# Antibody Fv designs against a HicB family antitoxin

The target is a type II toxin-antitoxin system HicB family antitoxin from Betaproteobacteria, possibly a single domain of it.

Target sequence: MVTFMAFVRRQADGSCTVEFPDLPGCVAVAAHPEHAGALAGDELARYLAALTQFGEPIPKPSSNAQLAHDPRRGNAELVAFGIDPRLLGLAHALTYHTL

Starting Fv, with heavy (H:) and light (L:) chains each numbered sequentially: VH: EVQLQQSGAELVKPGASVKLSCTASGFTFSTPVSHWVKQRPEQGLEWIGRIFIVLGKTKYDPKFQGKATITADTSSNTAYLQLSSLTSEDTAVYYCARGWVLGYWGQGTTLTVSS VL: DIVLTQSQKFMSTSVGDRVSVTCKASQNVGERLAWYQQKPGQSPKALIYSAVYRHSGVPDRFTGSGSGTDFTLTISNVQSEDLAEYFCQQDFSTHYTFGGGTKLEIK

Modelled complex:
Amino acid sequence: MVTFMAFVRRQADGSCTVEFPDLPGCVAVAAHPEHAGALAGDELARYLAALTQFGEPIPKPSSNAQLAHDPRRGNAELVAFGIDPRLLGLAHALTYHTL
Amino acid sequence: EVQLQQSGAELVKPGASVKLSCTASGFTFSTPVSHWVKQRPEQGLEWIGRIFIVLGKTKYDPKFQGKATITADTSSNTAYLQLSSLTSEDTAVYYCARGWVLGYWGQGTTLTVSS
Amino acid sequence: DIVLTQSQKFMSTSVGDRVSVTCKASQNVGERLAWYQQKPGQSPKALIYSAVYRHSGVPDRFTGSGSGTDFTLTISNVQSEDLAEYFCQQDFSTHYTFGGGTKLEIK
Repeated sequence: MVTFMAFVRRQADGSCTVEFPDLPGCVAVAAHPEHAGALAGDELARYLAALTQFGEPIPKPSSNAQLAHDPRRGNAELVAFGIDPRLLGLAHALTYHTL
Repeated sequence: EVQLQQSGAELVKPGASVKLSCTASGFTFSTPVSHWVKQRPEQGLEWIGRIFIVLGKTKYDPKFQGKATITADTSSNTAYLQLSSLTSEDTAVYYCARGWVLGYWGQGTTLTVSS
Repeated sequence: DIVLTQSQKFMSTSVGDRVSVTCKASQNVGERLAWYQQKPGQSPKALIYSAVYRHSGVPDRFTGSGSGTDFTLTISNVQSEDLAEYFCQQDFSTHYTFGGGTKLEIK
């Protein structure tokens, strides 16, 4: 199980953004907060599957403590997303876990 | 807020090449994938291919392999579609889209290939 | 190639009605099915991803359902601005494909 922390922000219009600081460009925008986990989990899984497909190393995830002091965080909530790396080779069966 | 602005209409001769562009603006974040889609009324929507922008890696529909070349310039947030050896079959509207699930679309670029 | 079949090319309905657009995949695509709306003279607009989830800004009257091979886009309380062509698309394979489209007329 590999865990990536995400910055989660509520927007004024009620939507949520979920950004993975360790994965440049890995961002999800959910119109409804209750869907943010599923959308972000799918975005994470697709991003990691693409890295694996192209033989690129998966970045080592930052700890909660490291990201707590990251200037990009601002007032964002830190949320953990877990993914089983053995499933990344099966792009059509991608799974994730929110912690 | 997010906008994909495509280059203007093109009128070109058979046998020539053309390069279409798609510039993204209004992002507060980067999207990792840019796609190109061809539309002719009789053929509907045809996925040409995509580029994983972070790595510069591409995937094409086999029908467009050798016809289409997709590139990106991350500094200008622009994706490109180059079409070679143009024929009347290449006359279509070409859309760019961003995101793994094609969440953002450009306005389209009309390409006309005529003698 | 994964073929997506939208068996009804044209549909007609009235404001306030409920209409369902269907899409059948030639093989199991799990939940990797999206829906797009294209109004006359406009580019496609994303409606639904992963079979059931609405994109940001899409009204609640648009709902997606199904999994595997059979998928449905349902439009409840149809509005005049829903006059469009609707396309399904699969992203199960690394080679994306689209359905042939369904044109919805509003009386």

All structures and binding outcomes here are computed predictions, not measurements.

## H:L55D and H:W100Q

Do H:L55D and H:W100Q leave binding intact? No, they are predicted to impair it. Both trade a hydrophobic side chain for a polar one, in CDR-H2 and CDR-H3 respectively. The model cannot place the Fv reliably before or after, so contacts offer no explanation. The starting Fv remains the current lead.

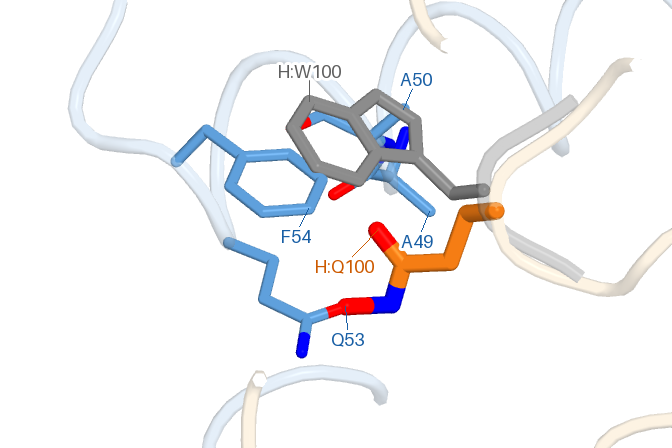
H:W100Q near target A49, A50, Q53 and F54, with the old binder laid onto the new pose; close-ups show the old side chain in gray, the new in orange and target residues in blue. Each close-up shows one of several predicted models, with close polar atoms joined by dashes; the text counts only contacts that most of the models share.

## H:K57W and L:Y49L

True or false: H:K57W with L:Y49L would boost affinity. False; predicted affinity goes down. A positive charge in CDR-H2 becomes a bulky ring, while a light-chain framework ring becomes a smaller aliphatic group. Docking stays uncertain, and neither substitution is kept.

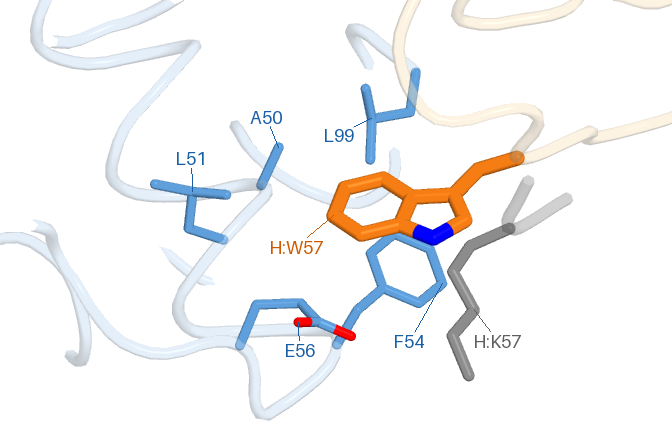
H:K57W with target A50, L51, F54, E56 and L99.

## H:T31S and H:K57I

How would H:T31S and H:K57I change the interaction? They would weaken it, according to the model. The serine removes a methyl group from CDR-H1, and the isoleucine removes a charge from CDR-H2. With no dependable contacts to compare, the cause is open, and the current lead stands.

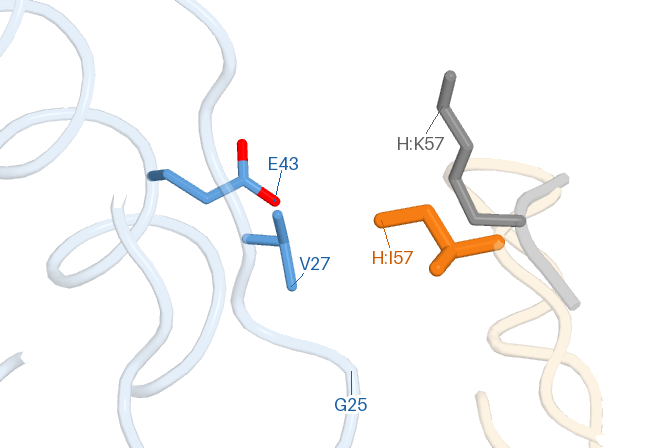
H:K57I with target G25, V27 and E43, the old binder laid onto the new pose.

## H:P32R and L:Y53I

Can you tell me whether H:P32R and L:Y53I improve or worsen binding? Neither; the pair looks neutral in the prediction. CDR-H1 exchanges a rigid proline for a long, charged arginine, and CDR-L2 loses an aromatic ring. The Fv still has no well-defined place on the target, and the pair is set aside.

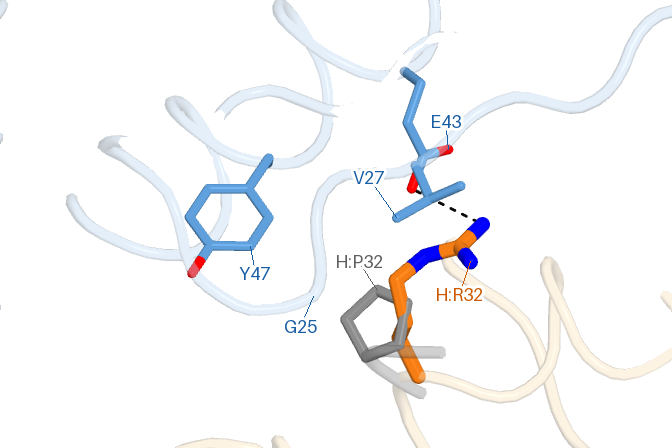
H:P32R with target G25, V27, E43 and Y47.

## L:R32I and L:F92N

Tell me plainly whether L:R32I and L:F92N help or harm binding. They are predicted to harm it. CDR-L1 gives up a residue able to form salt bridges, and CDR-L3 swaps a hydrophobic ring for a small amide. The complex is too uncertain to show which loss matters. Neither is carried forward.

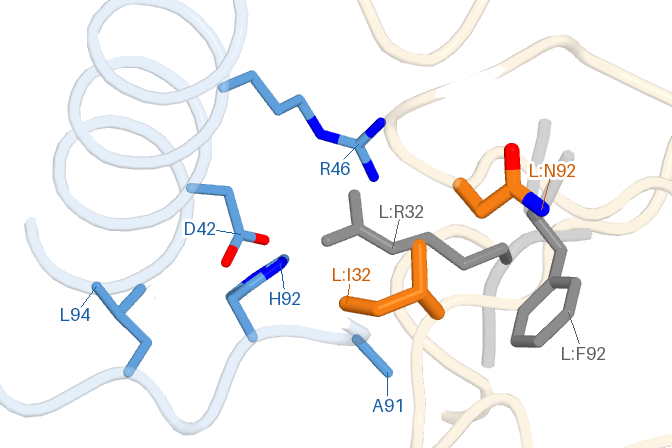
L:R32I and L:F92N with target D42, R46, A91, H92 and L94.

## H:K57R and L:Y53G

Do H:K57R and L:Y53G leave binding intact? No, modelled binding suffers. The arginine preserves the positive charge in CDR-H2, whereas the glycine strips a whole side chain from CDR-L2 and may loosen that loop. No trustworthy binding mode emerges to separate these effects, so the current lead is unchanged.

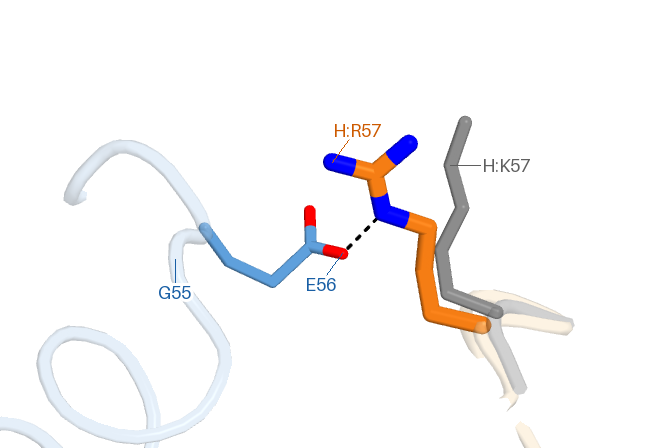
H:K57R with target G55 and E56, the old binder laid onto the new pose.

## H:K57W and L:Y53F

True or false: H:K57W with L:Y53F would raise affinity. False; computed affinity falls. The tryptophan's partner this time is mild, removing only a hydroxyl from CDR-L2. Every design replacing H:K57 has fared worse, which suggests the lysine is useful, but each carries another substitution and none docks reliably. This pair is dropped.

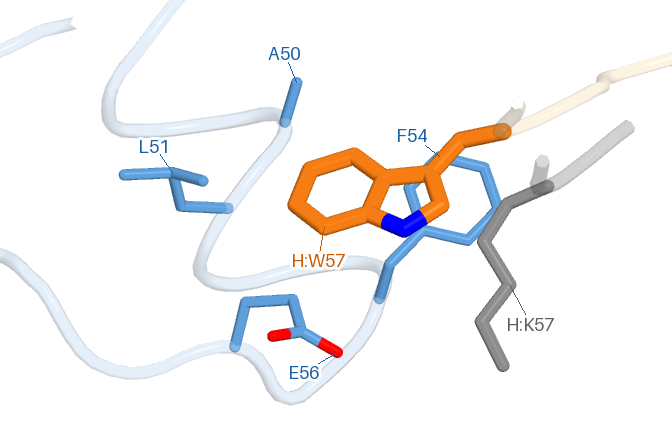
H:K57W with target A50, L51, F54 and E56.

## H:P32V, L:D91N and L:F92Y

How would H:P32V, L:D91N and L:F92Y change the interaction? They would strengthen it in the prediction, and the Fv now takes up a well-defined position. H:V32 in CDR-H1 rests against target G25 and Y47, where a compact hydrophobic side chain plausibly fits better than the arginine tried earlier. L:N91 in CDR-L3 hydrogen-bonds to target R46, including through the backbone, while L:Y92 makes no lasting contact.

The gain cannot be assigned to any one substitution. All three enter the current lead.

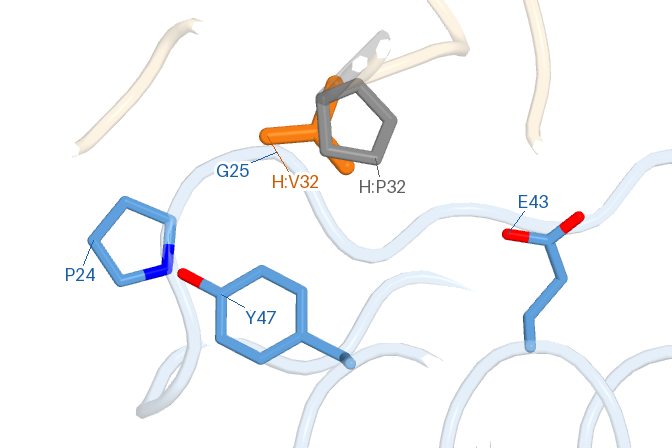
H:P32V with target P24, G25, E43 and Y47.

## H:L55H and H:Y104S

Can you tell me whether H:L55H and H:Y104S improve or worsen binding? They worsen it, the model predicts. In the current lead, H:L55 lies against target E56, and H:Y104 in CDR-H3 just grazes target V29. With a more polar histidine and a much smaller serine, the docking becomes uncertain again. Lost packing at either site could be responsible, and both substitutions are discarded.

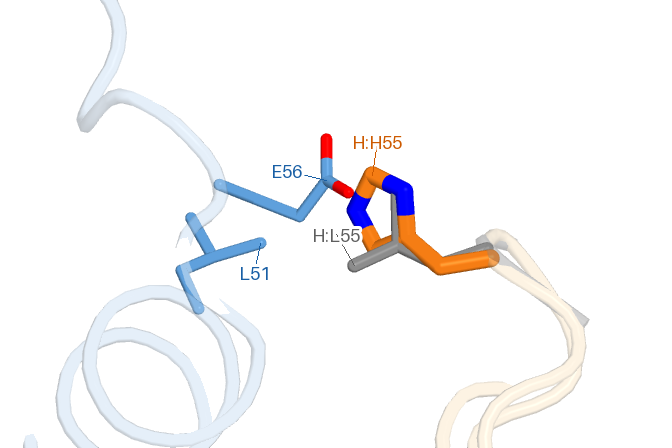
H:L55H with target L51 and E56.

## L:H55D and L:N91Q

Tell me plainly whether L:H55D and L:N91Q help or harm binding. They harm predicted binding, and the Fv loses its defined placement. L:H55 in CDR-L2 has no regular partner on the target, but L:N91 hydrogen-bonds to target R46. Glutamine carries the same amide one carbon farther out, which may spoil that geometry, although the new negative charge in CDR-L2 could also contribute. The current lead stays.

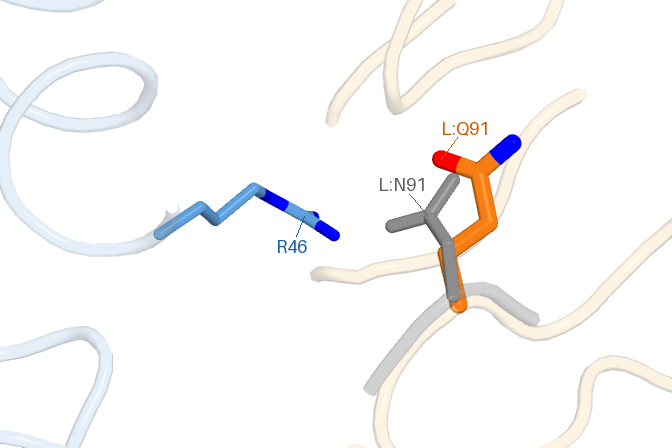
L:N91Q with target R46.

## H:F52M

Does H:F52M leave binding intact? No, it is predicted to impair binding severely. H:F52 in CDR-H2 sits against target Y47, A50, L51 and F54, a hydrophobic patch on a helix. With methionine there, the model can no longer settle on a complex.

Because this substitution comes alone, the loss belongs to it. Methionine is hydrophobic too, so the patch probably needs the broad, rigid surface of a ring. The phenylalanine is retained.

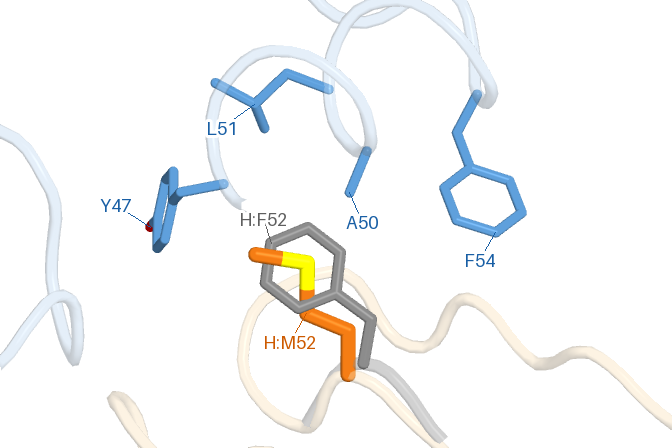
H:F52M with target Y47, A50, L51 and F54, the variant laid onto the earlier design's pose.

## H:T58A

True or false: H:T58A would boost affinity. True, predicted affinity rises sharply. Yet this CDR-H2 position only brushes target F54, whether it holds threonine or alanine, so direct contacts do not explain the gain. The smaller side chain may let the loop sit more favorably, but that is conjecture. H:T58A joins the current lead.

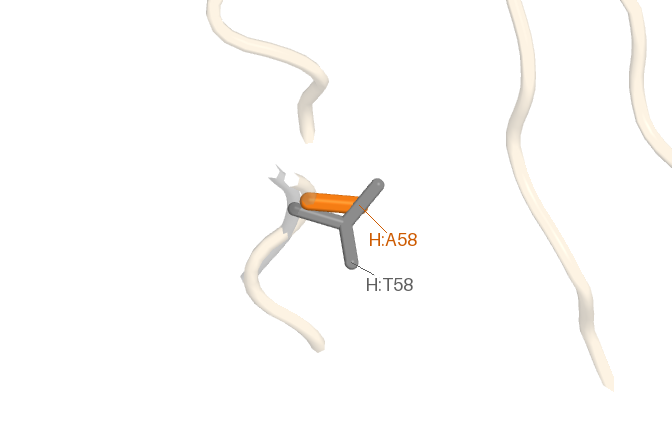
H:T58A, with no target residue close enough to be drawn.

## H:S30D and L:S50G

How would H:S30D and L:S50G change the interaction? They would weaken it greatly, by the model's estimate. H:D30 in CDR-H1 skims target G25 and V27 just as the serine did, but it brings a charge to a nonpolar surface. L:G50 in CDR-L2 loses the serine's faint contact with target D42. Elsewhere, H:L55 no longer rests on target L51.

These contact changes are modest for so large a drop, so an ill-placed charge or a looser loop may be involved. Neither substitution is adopted.

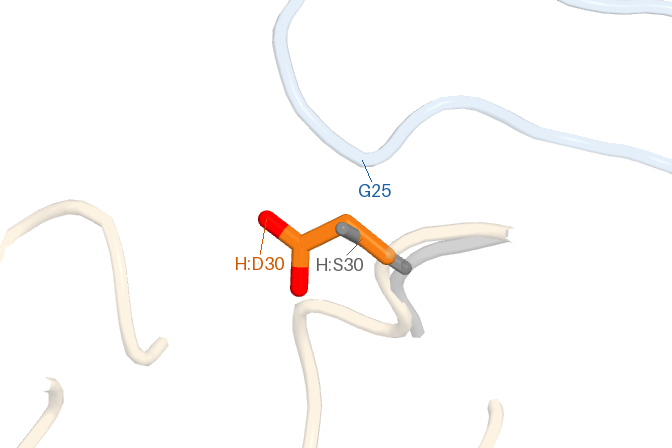
H:S30D with target G25.

## H:F29I and L:Y49F

Can you tell me whether H:F29I and L:Y49F improve or worsen binding? Neither; computed binding is about the same. H:I29 in CDR-H1 covers the target's strand residues V27 and V29, as the phenylalanine did. Framework residue L:F49 keeps the tyrosine's contact with target L39. Both sites seem to tolerate these hydrophobic replacements, but with no gain the current lead is unchanged.

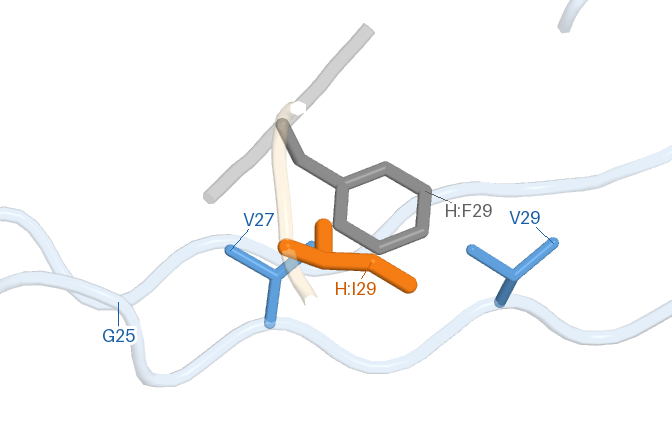
H:F29I with target G25, V27 and V29.

## H:I53L and H:L55I

Tell me plainly whether H:I53L and H:L55I help or harm binding. They help, according to the prediction. Position H:53 has no consistent target contact with either residue. H:I55 keeps the leucine's contacts with target F54 and E56 while giving up L51, and H:S30 now settles against target G25.

Both substitutions alter branching in CDR-H2 while keeping size and hydrophobicity, so a subtle adjustment of fit is plausible, though the contacts do not reveal which matters. Both pass into the current lead.

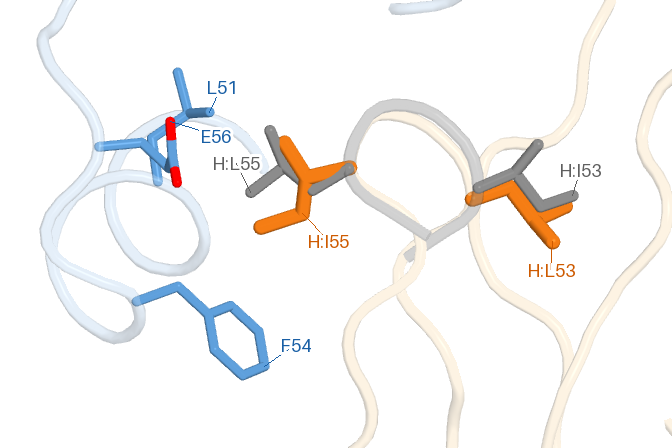
H:L55I and H:I53L with target L51, F54 and E56.

## H:S30P and L:Y49F

Do H:S30P and L:Y49F leave binding intact? Yes, and they are predicted to improve it. Where the serine lay against target G25, H:P30 also reaches V27. Its nonpolar ring may suit this surface better than serine or the earlier aspartate, and it may stiffen CDR-H1. L:F49 again preserves the contact with target L39.

The added contact points toward the proline, but neither substitution is tested alone. The current lead takes both.

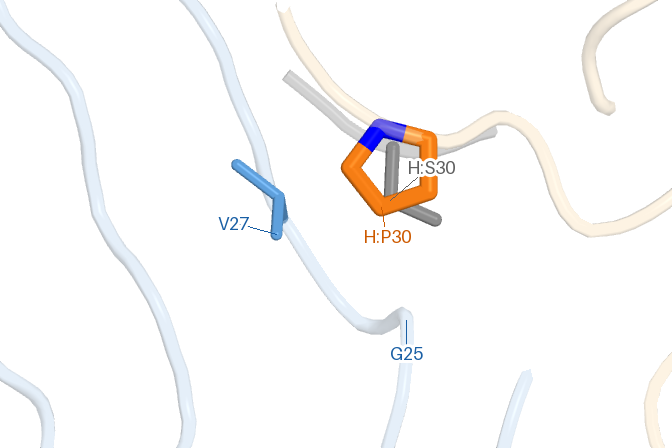
H:S30P with target G25 and V27.

## H:V54P and L:R54Q

True or false: H:V54P with L:R54Q would increase affinity. False; predicted affinity stays level. H:P54 in CDR-H2 leans on target Y47 as the valine did, suggesting that either small nonpolar residue can serve. In CDR-L2, L:Q54 picks up a marginal contact with target H32, where the arginine had nothing persistent. The pair is not carried forward.

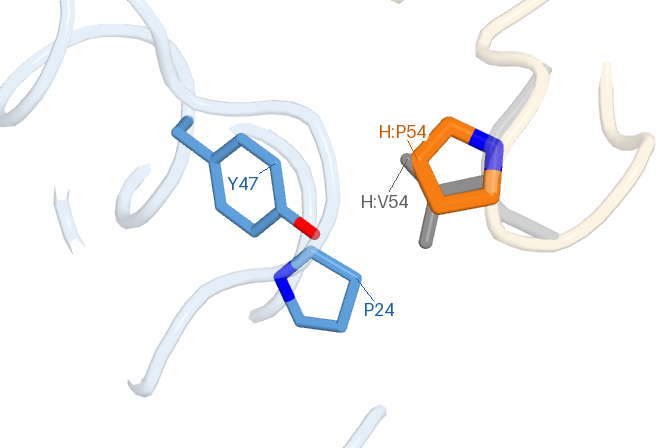
H:V54P with target P24 and Y47.

## H:F29L and L:F49L

How would H:F29L and L:F49L change the interaction? They would be expected to weaken it. H:F29 spans target T17, V27 and V29, while the leucine misses V29. L:L49 loses the ring's hold on target L39, and L:R32 no longer lies against target H92.

Reduced reach is a likely cause. A ring does not appear essential at H:29, since the earlier isoleucine kept V29 in a neutral design. Leucine at L:49 has appeared only in poorer designs, though never alone. The current lead stays.

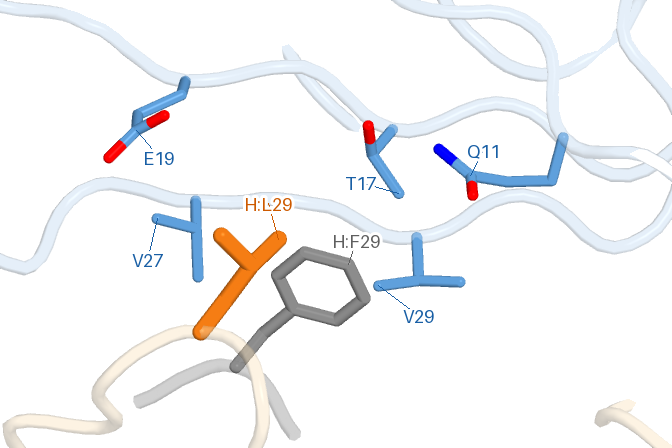
H:F29L with target Q11, T17, E19, V27 and V29.

## The final design

The best design overall is the one completed by H:S30P and L:Y49F. It also carries H:P32V, H:I53L, H:L55I, H:T58A, L:D91N and L:F92Y. Its predicted binding is far better than that of the starting Fv, and its interface is modelled with confidence.

Final sequence: VH: EVQLQQSGAELVKPGASVKLSCTASGFTFPTVVSHWVKQRPEQGLEWIGRIFLVIGKAKYDPKFQGKATITADTSSNTAYLQLSSLTSEDTAVYYCARGWVLGYWGQGTTLTVSS VL: DIVLTQSQKFMSTSVGDRVSVTCKASQNVGERLAWYQQKPGQSPKALIFSAVYRHSGVPDRFTGSGSGTDFTLTISNVQSEDLAEYFCQQNYSTHYTFGGGTKLEIK

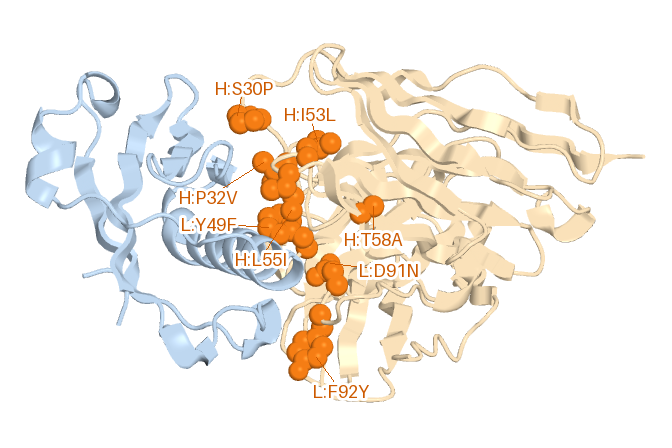
The whole final complex, with the target in pale blue, the binder in pale orange and side chains that differ from the start as orange spheres.

## What does this target want from a binder?

The predictions favor an aromatic ring at H:52, set against the target's helical patch of Y47, A50, L51 and F54. Around it, compact hydrophobic residues at H:32 and H:54 meet target Y47, H:I55 meets F54 and E56, and H:W100 covers R46 and A50. H:K57 forms a salt bridge with target E56, and H:K59 lies along Q53 and F54. Alanine is strongly favored over threonine at H:58, for reasons the contacts leave unclear.

On the target's strands and the loop at G25, the models favor nonpolar coverage: a side chain at H:29 that reaches V29, and proline at H:30.

The light chain supplies most of the modelled polar contacts. L:N91 and L:Y96 hydrogen-bond to target R46. L:R32 forms a salt bridge with target D42 and hydrogen-bonds to the backbone of A91, despite sitting near the like charge of R46. Rings at L:49 and L:53 cover target L39, with L:Y53 also reaching H35, and L:Y92 rests on target H92.

The clearest thing to avoid, on these predictions, is methionine at H:52. Aspartate at H:30, polar residues at H:55, replacement of H:K57, glutamine at L:91 and leucine at L:49 also merit caution, though each was tried only alongside another substitution.